Side-chain swaps in a nanobody against the toxin RelE

The surface this nanobody covers on RelE, a bacterial addiction module toxin, centres on the N-terminal strand, a short turn and the largely hydrophobic start of the helix that follows. A second helix and a strand from later in the chain add polar and charged residues at the edges.

Target sequence: MNIIGLVVINLFIEQHPDVRSSLNVWIKATSKARWKNIIEIRQIYSHADAVGTCTVFNIKGNHYRLITKINYRTQTVSIEKVLTHAEYDKAKWKKGCDR

Starting nanobody (VHH): EVQLVESGGGLVKPGGSLRLSCAASGFALRDSEMAWFRQAPGKEREFVSAINQLGEIYYVDSVKGRFTISRDNAKNSLYLQMNSLRAEDTAVYYCAALFLTPNGEITTRYWGQGTLVTVSS

Here is the predicted structure of the unmutated complex.
């Protein structure tokens, strides 16, 4: 799948260097994948969650969340945000997932 | 050596328009993912828009329909056309370049110095 917005991941890694390897693994897996739906995603990322228009991934266990939007028809994954567990729990990110 | 230089910032009234430019040197723009970020006073830098090597474009929801990213490979420049500006668009706008391995891993990133956009009555 084509990933758009990788600079968002890059900025987050600069602020949180411990997430680098886990996010690079996700980038590599997603770039090679041809996922057709959330069920196929969950075969690799079993905790992936569909929240409105967003698909949420657990990164480095429970420490980080990757908020994406996925267009399965165009095979495109757009990076919305990367969040710490604390930021995810505040639920401010859900506002962008209603569209 | 890679350099990114933003320009086109300024003071504009709400509802107005600005066009930001980012002149790139030391690399060909088409070989990287290019992006615009912004940072409002007292806030963290946030993503605005990106264009990848395949020409695929993304916008955050808050700017969709108002902002347009484009690039000119002949001038080696990235642009952000900003229409219907609002007070919340006030920020320093940064150009960014991201280089990838063939496997999609991020190897190198560059930032410009920023250009200030102020939207005020």
């Amino acid at each position: 799948m084509n990933i758009i917005g990788l600079v968002v991941i890059n900025l987050f890694i600069e602020q949180h260097p411990d997430v680098r390897s886990s996010l690079n693994v996700w980038i590599k897996a997603t770039s090679k994948a041809r996922w057709k739906n959330i069920i196929e995603i969950r075969q690799i990322y079993s905790h992936a969650d569909a929240v409105g228009t967003c698909t949420v991934f657990n990164i480095k266990g429970n420490h980080y969340r990757l908020i994406t939007k996925i267009n399965y028809r165009t095979q495109t994954v757009s990076i919305e945000k990367v969040l710490t567990h604390a930021e995810y729990d505040k639920a401010k990110w859900k506002k962008g997932c209603d569209r | 050596e890679v350099q990114l230089v933003e320009s086109g910032g300024g003071l504009v009234k709400p509802g107005g328009s600005l066009r930001l430019s980012c002149a790139a040197s030391g690399f060909a723009l088409r070989d990287s993912e290019m992006a615009w970020f912004r940072q409002a006073p007292g806030k963290e830098r946030e993503f605005v828009s990106a264009i990848n090597q395949l020409g695929e474009i993304y916008y955050v929801d808050s700017v969709k329909g108002r902002f347009t990213i484009s690039r000119d490979n002949a001038k080696n420049s990235l642009y952000l056309q900003m229409n219907s500006l609002r007070a919340e668009d006030t920020a320093v706008y940064y150009c960014a370049a991201l280089f990838l391995t063939p496997n999609g891993e991020i190897t190198t990133r560059y930032w410009g110095q920023g250009t200030l956009v102020t939207v005020s009555s």

None of these binders has been made or assayed, so every structure and outcome is a computed prediction. Residues are numbered sequentially along each chain, not by an antibody scheme. Every swap is in the binder, and each trial is built on and compared with the best design so far, the incumbent.

1. Ala50→Trp in CDR2 comes with Ile106→Val in CDR3. Ala50 has no lasting contact with the target, while Ile106 rests against RelE's Leu6, Ile9, Asn10 and Ile27. In this mutant, predicted binding is diminished. No reliable pose emerges, so there are no new contacts to inspect. The bulky indole may crowd the interface, or the shorter valine may leave a gap, but the pair cannot be separated.

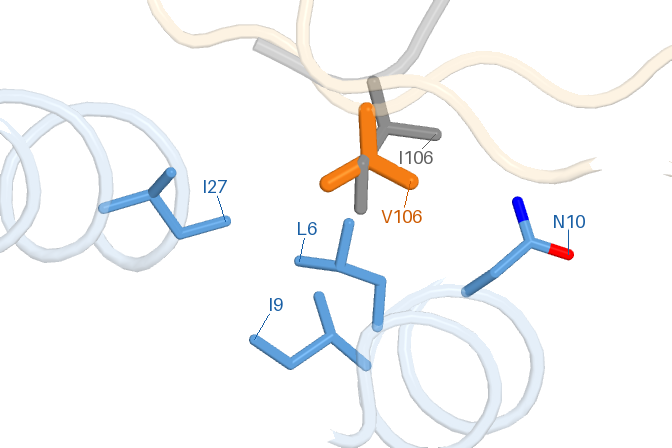
Ile106→Val, with the old side chain in gray, the new one in orange and target residues Leu6, Ile9, Asn10 and Ile27 in blue. Throughout, dashed lines are the polar contacts of just the one model drawn; some don't hold up in repeat predictions, and the text doesn't count them.

2. Glu56→Tyr changes a CDR2 residue that hydrogen-bonds to target Asn2 and lies against Asn2 and Ile4. Swap in tyrosine and the binder is predicted to bind about like the incumbent, which stays. Tyr56 reproduces those contacts, suggesting that the position needs no negative charge.

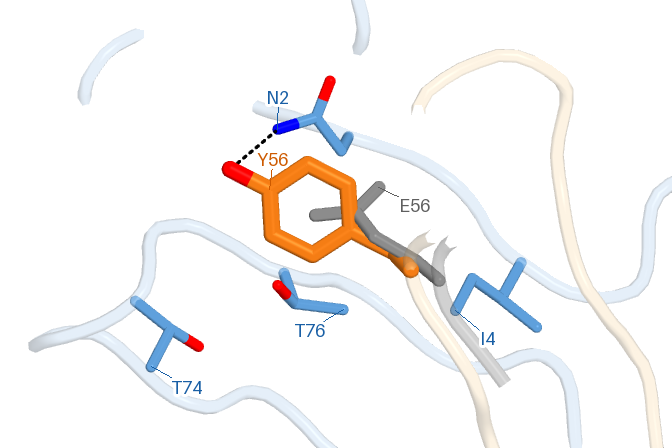
Glu56→Tyr beside target Asn2, Ile4, Thr74 and Thr76.

3. Glu33→Tyr in CDR1 is paired with Ile106→Leu. Glu33 hydrogen-bonds to the backbone of target Gly5 and Leu6, and Ile106 spans RelE's first helix and Ile27. With both swaps, the modelled binder appears to bind far less tightly. Its placement becomes uncertain. Losing the backbone bonds is a plausible cause, though this trial alone cannot clear the leucine.

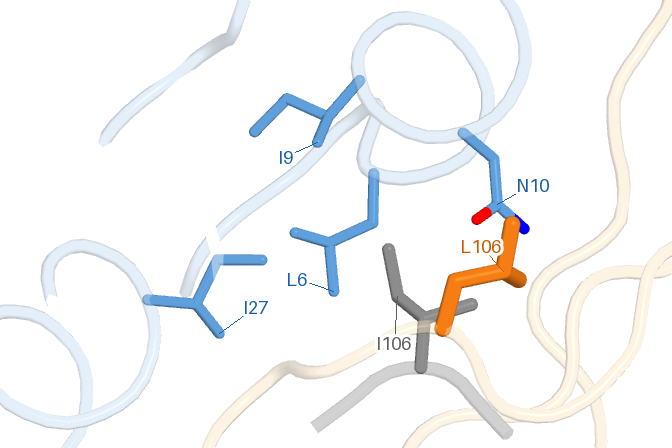
Ile106→Leu, overlaid on the earlier pose, with target Leu6, Ile9, Asn10 and Ile27.

4. Glu33→Leu alone puts a branched hydrocarbon in place of the carboxylate that holds the target's Gly5 and Leu6 backbone. Swapping in leucine is expected to leave a weaker binder. The complex has no dependable geometry. Backbone NH groups at the start of a helix lack their usual partners, and glutamate probably caps them in a way leucine cannot.

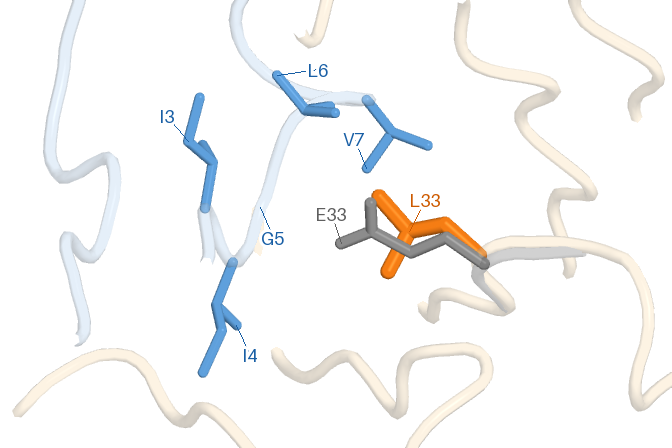
Glu33→Leu, overlaid on the earlier pose, with target residues Ile3 through Val7.

5. Glu33→Met offers the same stretch of target backbone an unbranched, flexible side chain of similar reach. Against the incumbent, it likely loses on predicted binding. The binder again finds no clear position, which suggests that length without the carboxylate is not enough.

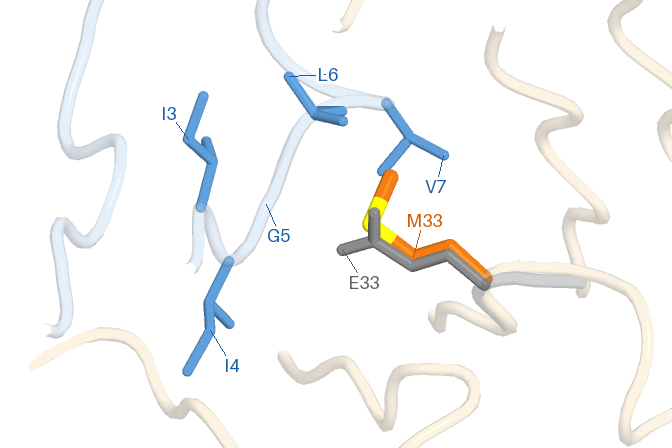
Glu33→Met, placed on the earlier pose, near target Gly5, Leu6 and Val7.

6. Glu33→Thr trades the acid bonded to target Gly5 and Leu6 for a short side chain with a hydroxyl. The mutant's computed binding is greatly diminished, and no trustworthy pose results. Threonine can form hydrogen bonds, but it is uncharged and probably too short to make these.

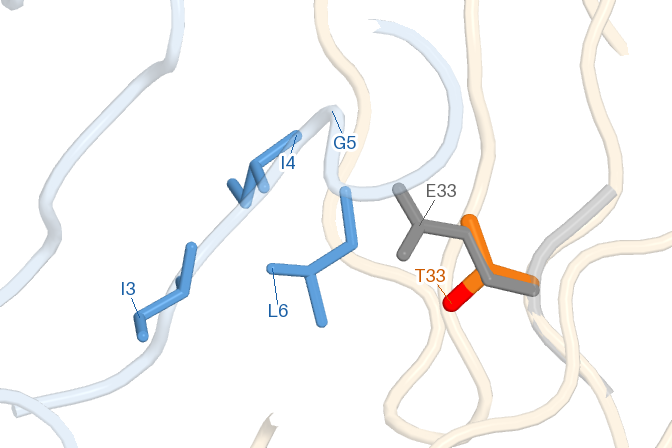
Glu33→Thr, placed on the earlier pose, near target residues Ile3 through Leu6.

7. Glu33→Asn and Ile106→Ser alter both the backbone contact and the packing against target Leu6, Ile9, Asn10 and Ile27. Swap in the pair and the binder ends up much weaker in the prediction. Its docking is unresolved. Asparagine is shorter than glutamate and serine gives up most of isoleucine's hydrophobic surface, so either or both could be responsible.

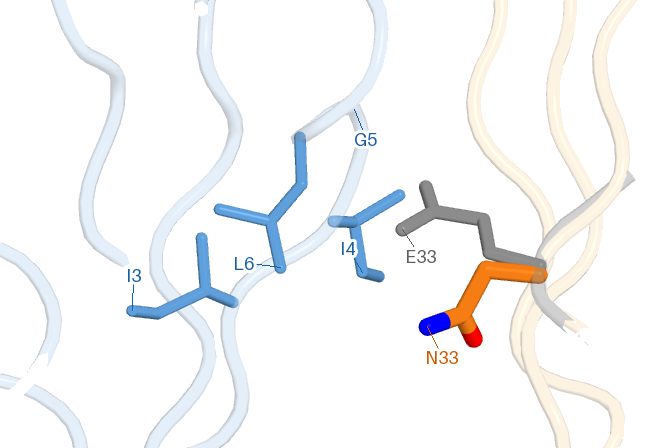
Glu33→Asn, superposed on the earlier pose, with target Ile3, Ile4, Gly5 and Leu6.

8. Leu98→Asn and Gly104→Gln both fall in CDR3. Leu98 sits against target Leu6, Val7 and Asn10, whereas Gly104 only grazes Leu6, Ile27 and Ser31. With these swaps, the binder appears to hold RelE less tightly in the model. No convincing complex forms. An amide may suit that greasy patch poorly, or the loop may need glycine's flexibility.

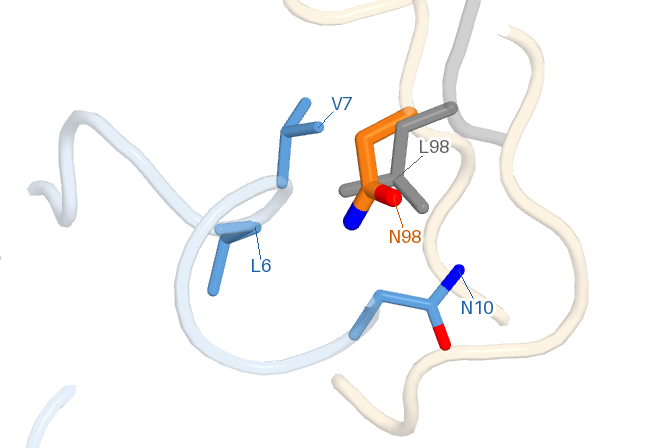
Leu98→Asn beside target Leu6, Val7 and Asn10.

9. Glu33→Val puts a small, beta-branched residue where glutamate meets the backbone of target Gly5 and Leu6. Swapping in valine is predicted to leave a far weaker binder, so the starting design remains the incumbent. The pose is undetermined, and the likely reason is that valine has neither the reach nor a hydrogen-bond acceptor.

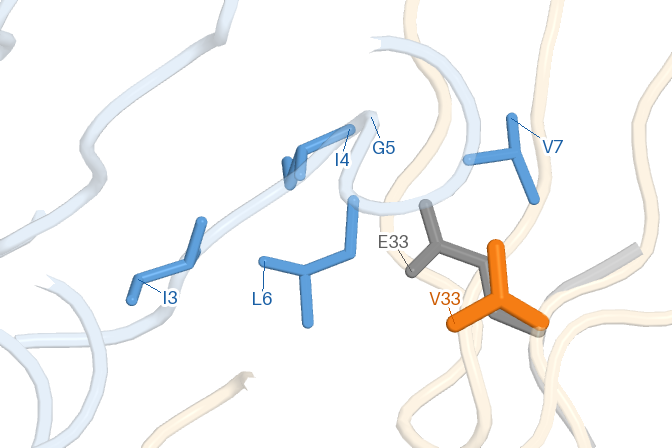
Glu33→Val, superposed on the earlier pose, with target residues Ile3 through Val7.

10. Arg109→Met replaces a CDR3 arginine that lies along target Asn10 and Glu14, hydrogen-bonding to the first and forming a salt bridge with the second. Against the incumbent, methionine wins on predicted binding by a wide margin and is carried forward. Met109 settles against target Val7 and Asn10. Elsewhere, binder Glu33 adds a bond to the Val7 backbone, Asn52 bonds to the Ile3 backbone, and Ala50 meets Ile4. Binder Glu56 loses touch with Ile4, Ile106 with Leu6, and Asp61 gives up its salt bridge to Lys69. A nonpolar side chain beside Val7 seems to seat the whole binder better, outweighing the lost charge pairs.

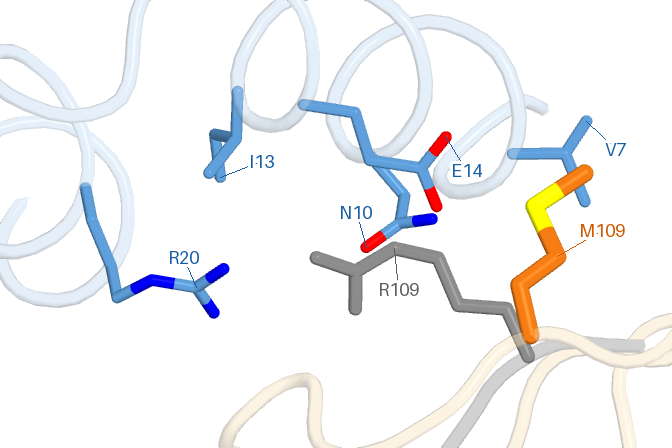
Arg109→Met with target Val7, Asn10, Ile13, Glu14 and Arg20.

11. Glu56→Lys reverses the charge of a residue that now touches target Asn2 and hydrogen-bonds to Thr76. In this mutant, modelled binding is diminished. Lys56 only brushes Asn2, Ile4 and Thr76. Binder Asp61 also loses its salt bridge to target Arg99, although Met109 picks up Leu11. Lysine's side chain cannot accept a hydrogen bond, which may explain its poor fit among these polar neighbours.

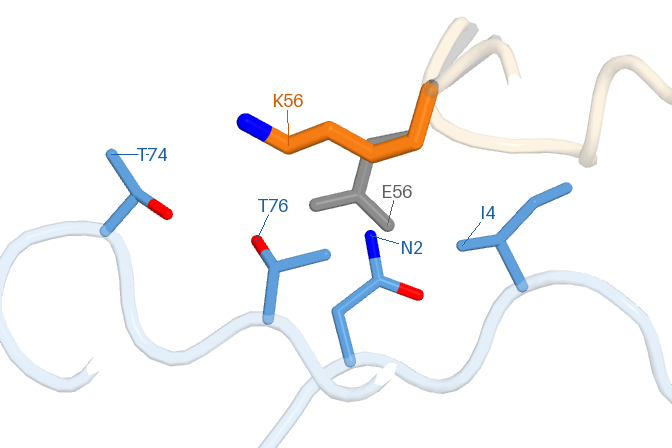
Glu56→Lys near target Asn2, Ile4, Thr74 and Thr76.

12. Asn52→His changes the CDR2 residue that bonds to the backbone of target Ile3 and leans on Ile4. With histidine, the binder is predicted to bind far less tightly. Yet His52 keeps both contacts. Nearby, binder Ala50 loses target Ile4, and Glu56 shifts from Asn2 and Thr76 onto Ile4. The larger ring may disturb its neighbours, but the contacts do not fully explain so large a drop.

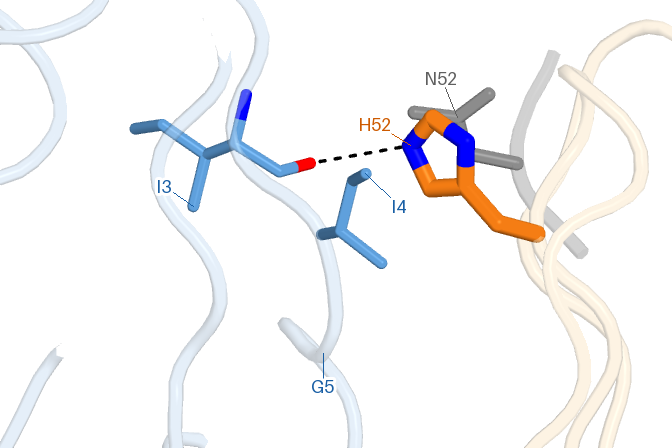
Asn52→His against target Ile3, Ile4 and Gly5.

13. Ile106→Leu, now on its own, moves the branch point of a side chain touching target Ile9, Asn10 and Ile27. Swap in leucine and expected binding ends up about level, so the incumbent keeps isoleucine. Leu106 retains those partners and adds Leu6, while binder Met109 gains Leu11 and Asp61 loses Arg99. Either isomer seems to fill the site, which points toward Glu33→Tyr as the problem in trial 3, albeit in a different background.

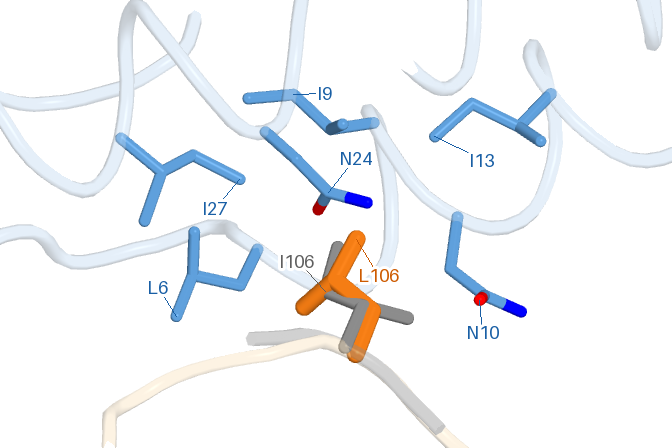
Ile106→Leu among target Leu6, Ile9, Asn10, Ile13, Asn24 and Ile27.

14. Glu33→Leu is combined with Ala35→Trp in CDR1. Glu33 now bonds to the target backbone from Gly5 through Val7, and Ala35 touches Val7. Swapping in both leaves a much weaker binder in the calculation, with no credible pose. Leucine already fared badly alone, and tryptophan may add a clash with Val7, though its share is not isolated.

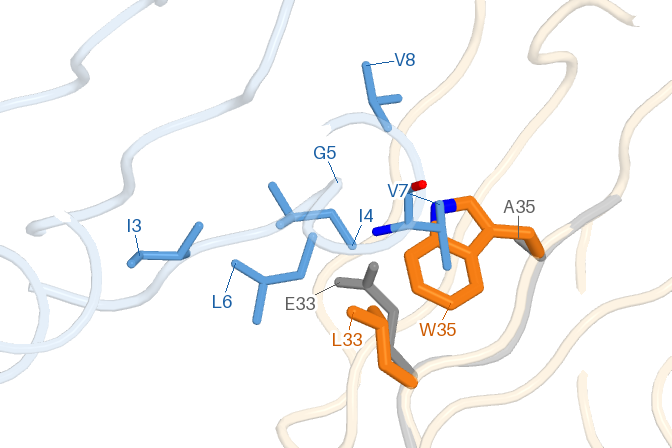
Glu33→Leu and Ala35→Trp, overlaid on the earlier pose, with target residues Ile3 through Val8.

15. Ala50→Phe adds an aromatic ring to a methyl group that touches target Ile4. Against the incumbent, it loses heavily on predicted binding. The binder can no longer be placed with confidence. There is probably room for only a small residue here, which also fits the tryptophan variant in trial 1.

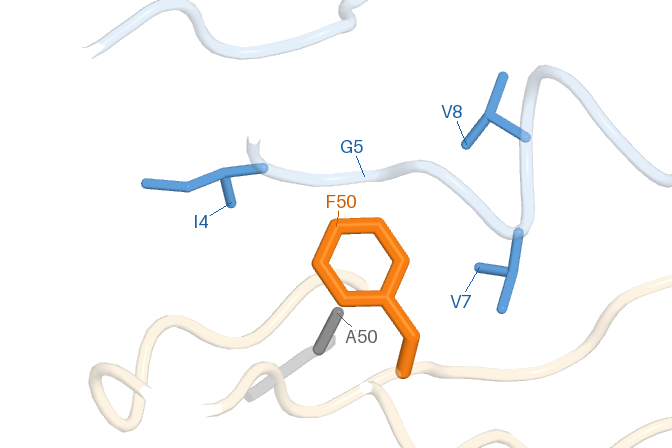
Ala50→Phe beside target Ile4, Gly5, Val7 and Val8.

16. Tyr58→Arg replaces a CDR2 ring that lies on target Ile4, Ser78 and Glu80 and hydrogen-bonds to Glu80. The mutant's predicted binding is enhanced, and it becomes the incumbent. Arg58 forms a salt bridge with Glu80 and hydrogen-bonds to Ser78 and the Ile79 backbone. Binder Glu105 and the Ile106 backbone also engage target Asn24, and Glu56 closes against Thr76, while Ala50 and Asp61 lose their packing with Ile4 and Arg99 respectively. The guanidinium group likely suits this strand because it complements the acid and can also donate to the backbone.

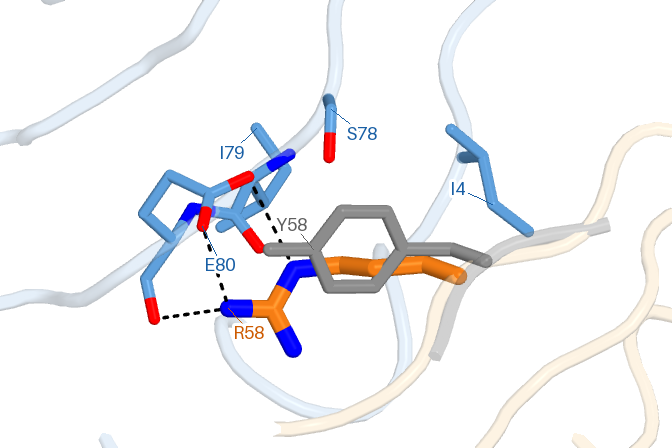
Tyr58→Arg with target Ile4, Ser78, Ile79 and Glu80.

17. Leu54→Asn in CDR2 comes with Thr107→Asp in CDR3. Leu54 rests on target Asn2, and Thr107 has no consistent partner. With the pair, the modelled binder appears to bind more tightly, and both swaps are kept. Asn54 hydrogen-bonds to Asn2, Asp107 just skims target Arg20, and binder Glu105 gains contact with Lys28. The gain could come from the better polar match at Asn2, from an acid near Arg20, or from both.

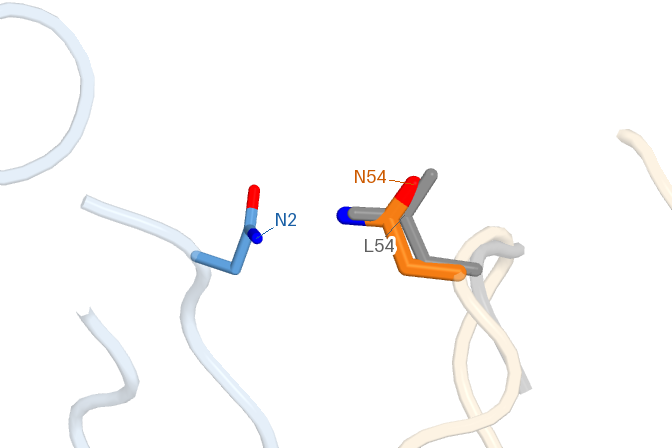
Leu54→Asn next to target Asn2.

18. Glu56→Gln removes the charge from a residue that contacts target Asn2 and hydrogen-bonds to Thr76. Swapping in glutamine is expected to leave a roughly equal binder, and the incumbent stands. Gln56 makes the same contacts. As with tyrosine, a neutral group able to accept a hydrogen bond seems sufficient.

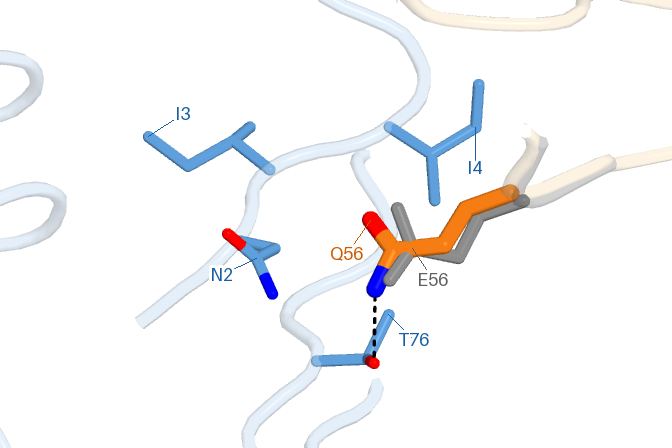
Glu56→Gln beside target Asn2, Ile3, Ile4 and Thr76.

19. Glu56→Lys is paired with Met109→Lys. Glu56 engages target Asn2 and Thr76, and Met109 covers Val7 and Asn10. Against the incumbent, the pair likely loses on computed binding. Lys56 touches Thr76 without the hydrogen bond, while binder Asn52 and Asn54 add contacts with Asn2. Lys109 keeps Asn10 but exchanges Val7 for a salt bridge to Glu14, much like the original arginine. Both changes echo earlier, less favored variants, so neither can take sole blame.

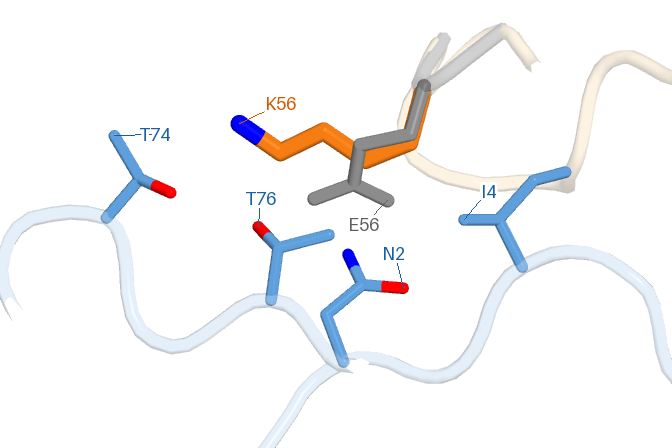
Glu56→Lys with target Asn2, Ile4, Thr74 and Thr76.

The best design in the series is the one from trial 17, carrying Leu54→Asn, Tyr58→Arg, Thr107→Asp and Arg109→Met. Its modelled interface is well defined, and its predicted binding is far better than that of the start.

Final sequence: EVQLVESGGGLVKPGGSLRLSCAASGFALRDSEMAWFRQAPGKEREFVSAINQNGEIRYVDSVKGRFTISRDNAKNSLYLQMNSLRAEDTAVYYCAALFLTPNGEIDTMYWGQGTLVTVSS

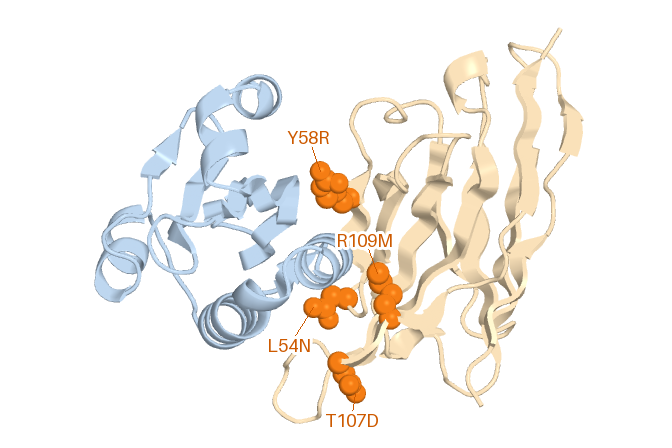
The final complex, with RelE in pale blue, the binder in pale orange and the side chains that differ from the start as orange spheres.

For this face of RelE, the predictions favor a binder that grips the exposed backbone near the N-terminus. Binder Glu33 holds the target from Gly5 through Val7, and every variant lacking it fares worse. Asn52 holds the Ile3 backbone, where histidine is a poor substitute.

Around the target's first helix, they favor nonpolar side chains: methionine at binder position 109, isoleucine or leucine at 106, and probably leucine at 98. Binder Ala35, Phe37, Phe47 and Leu100 complete that cover, though none is varied alone. At the edges, they favor arginine at 58 facing target Glu80 and a hydrogen-bond acceptor at 56, with Asn54 and Asp107 supported only as a pair.

The things to avoid are bulky rings at binder position 50 and possibly 35, lysine at 56, and a positive residue at 109 that gains a salt bridge to target Glu14 at the cost of covering Val7.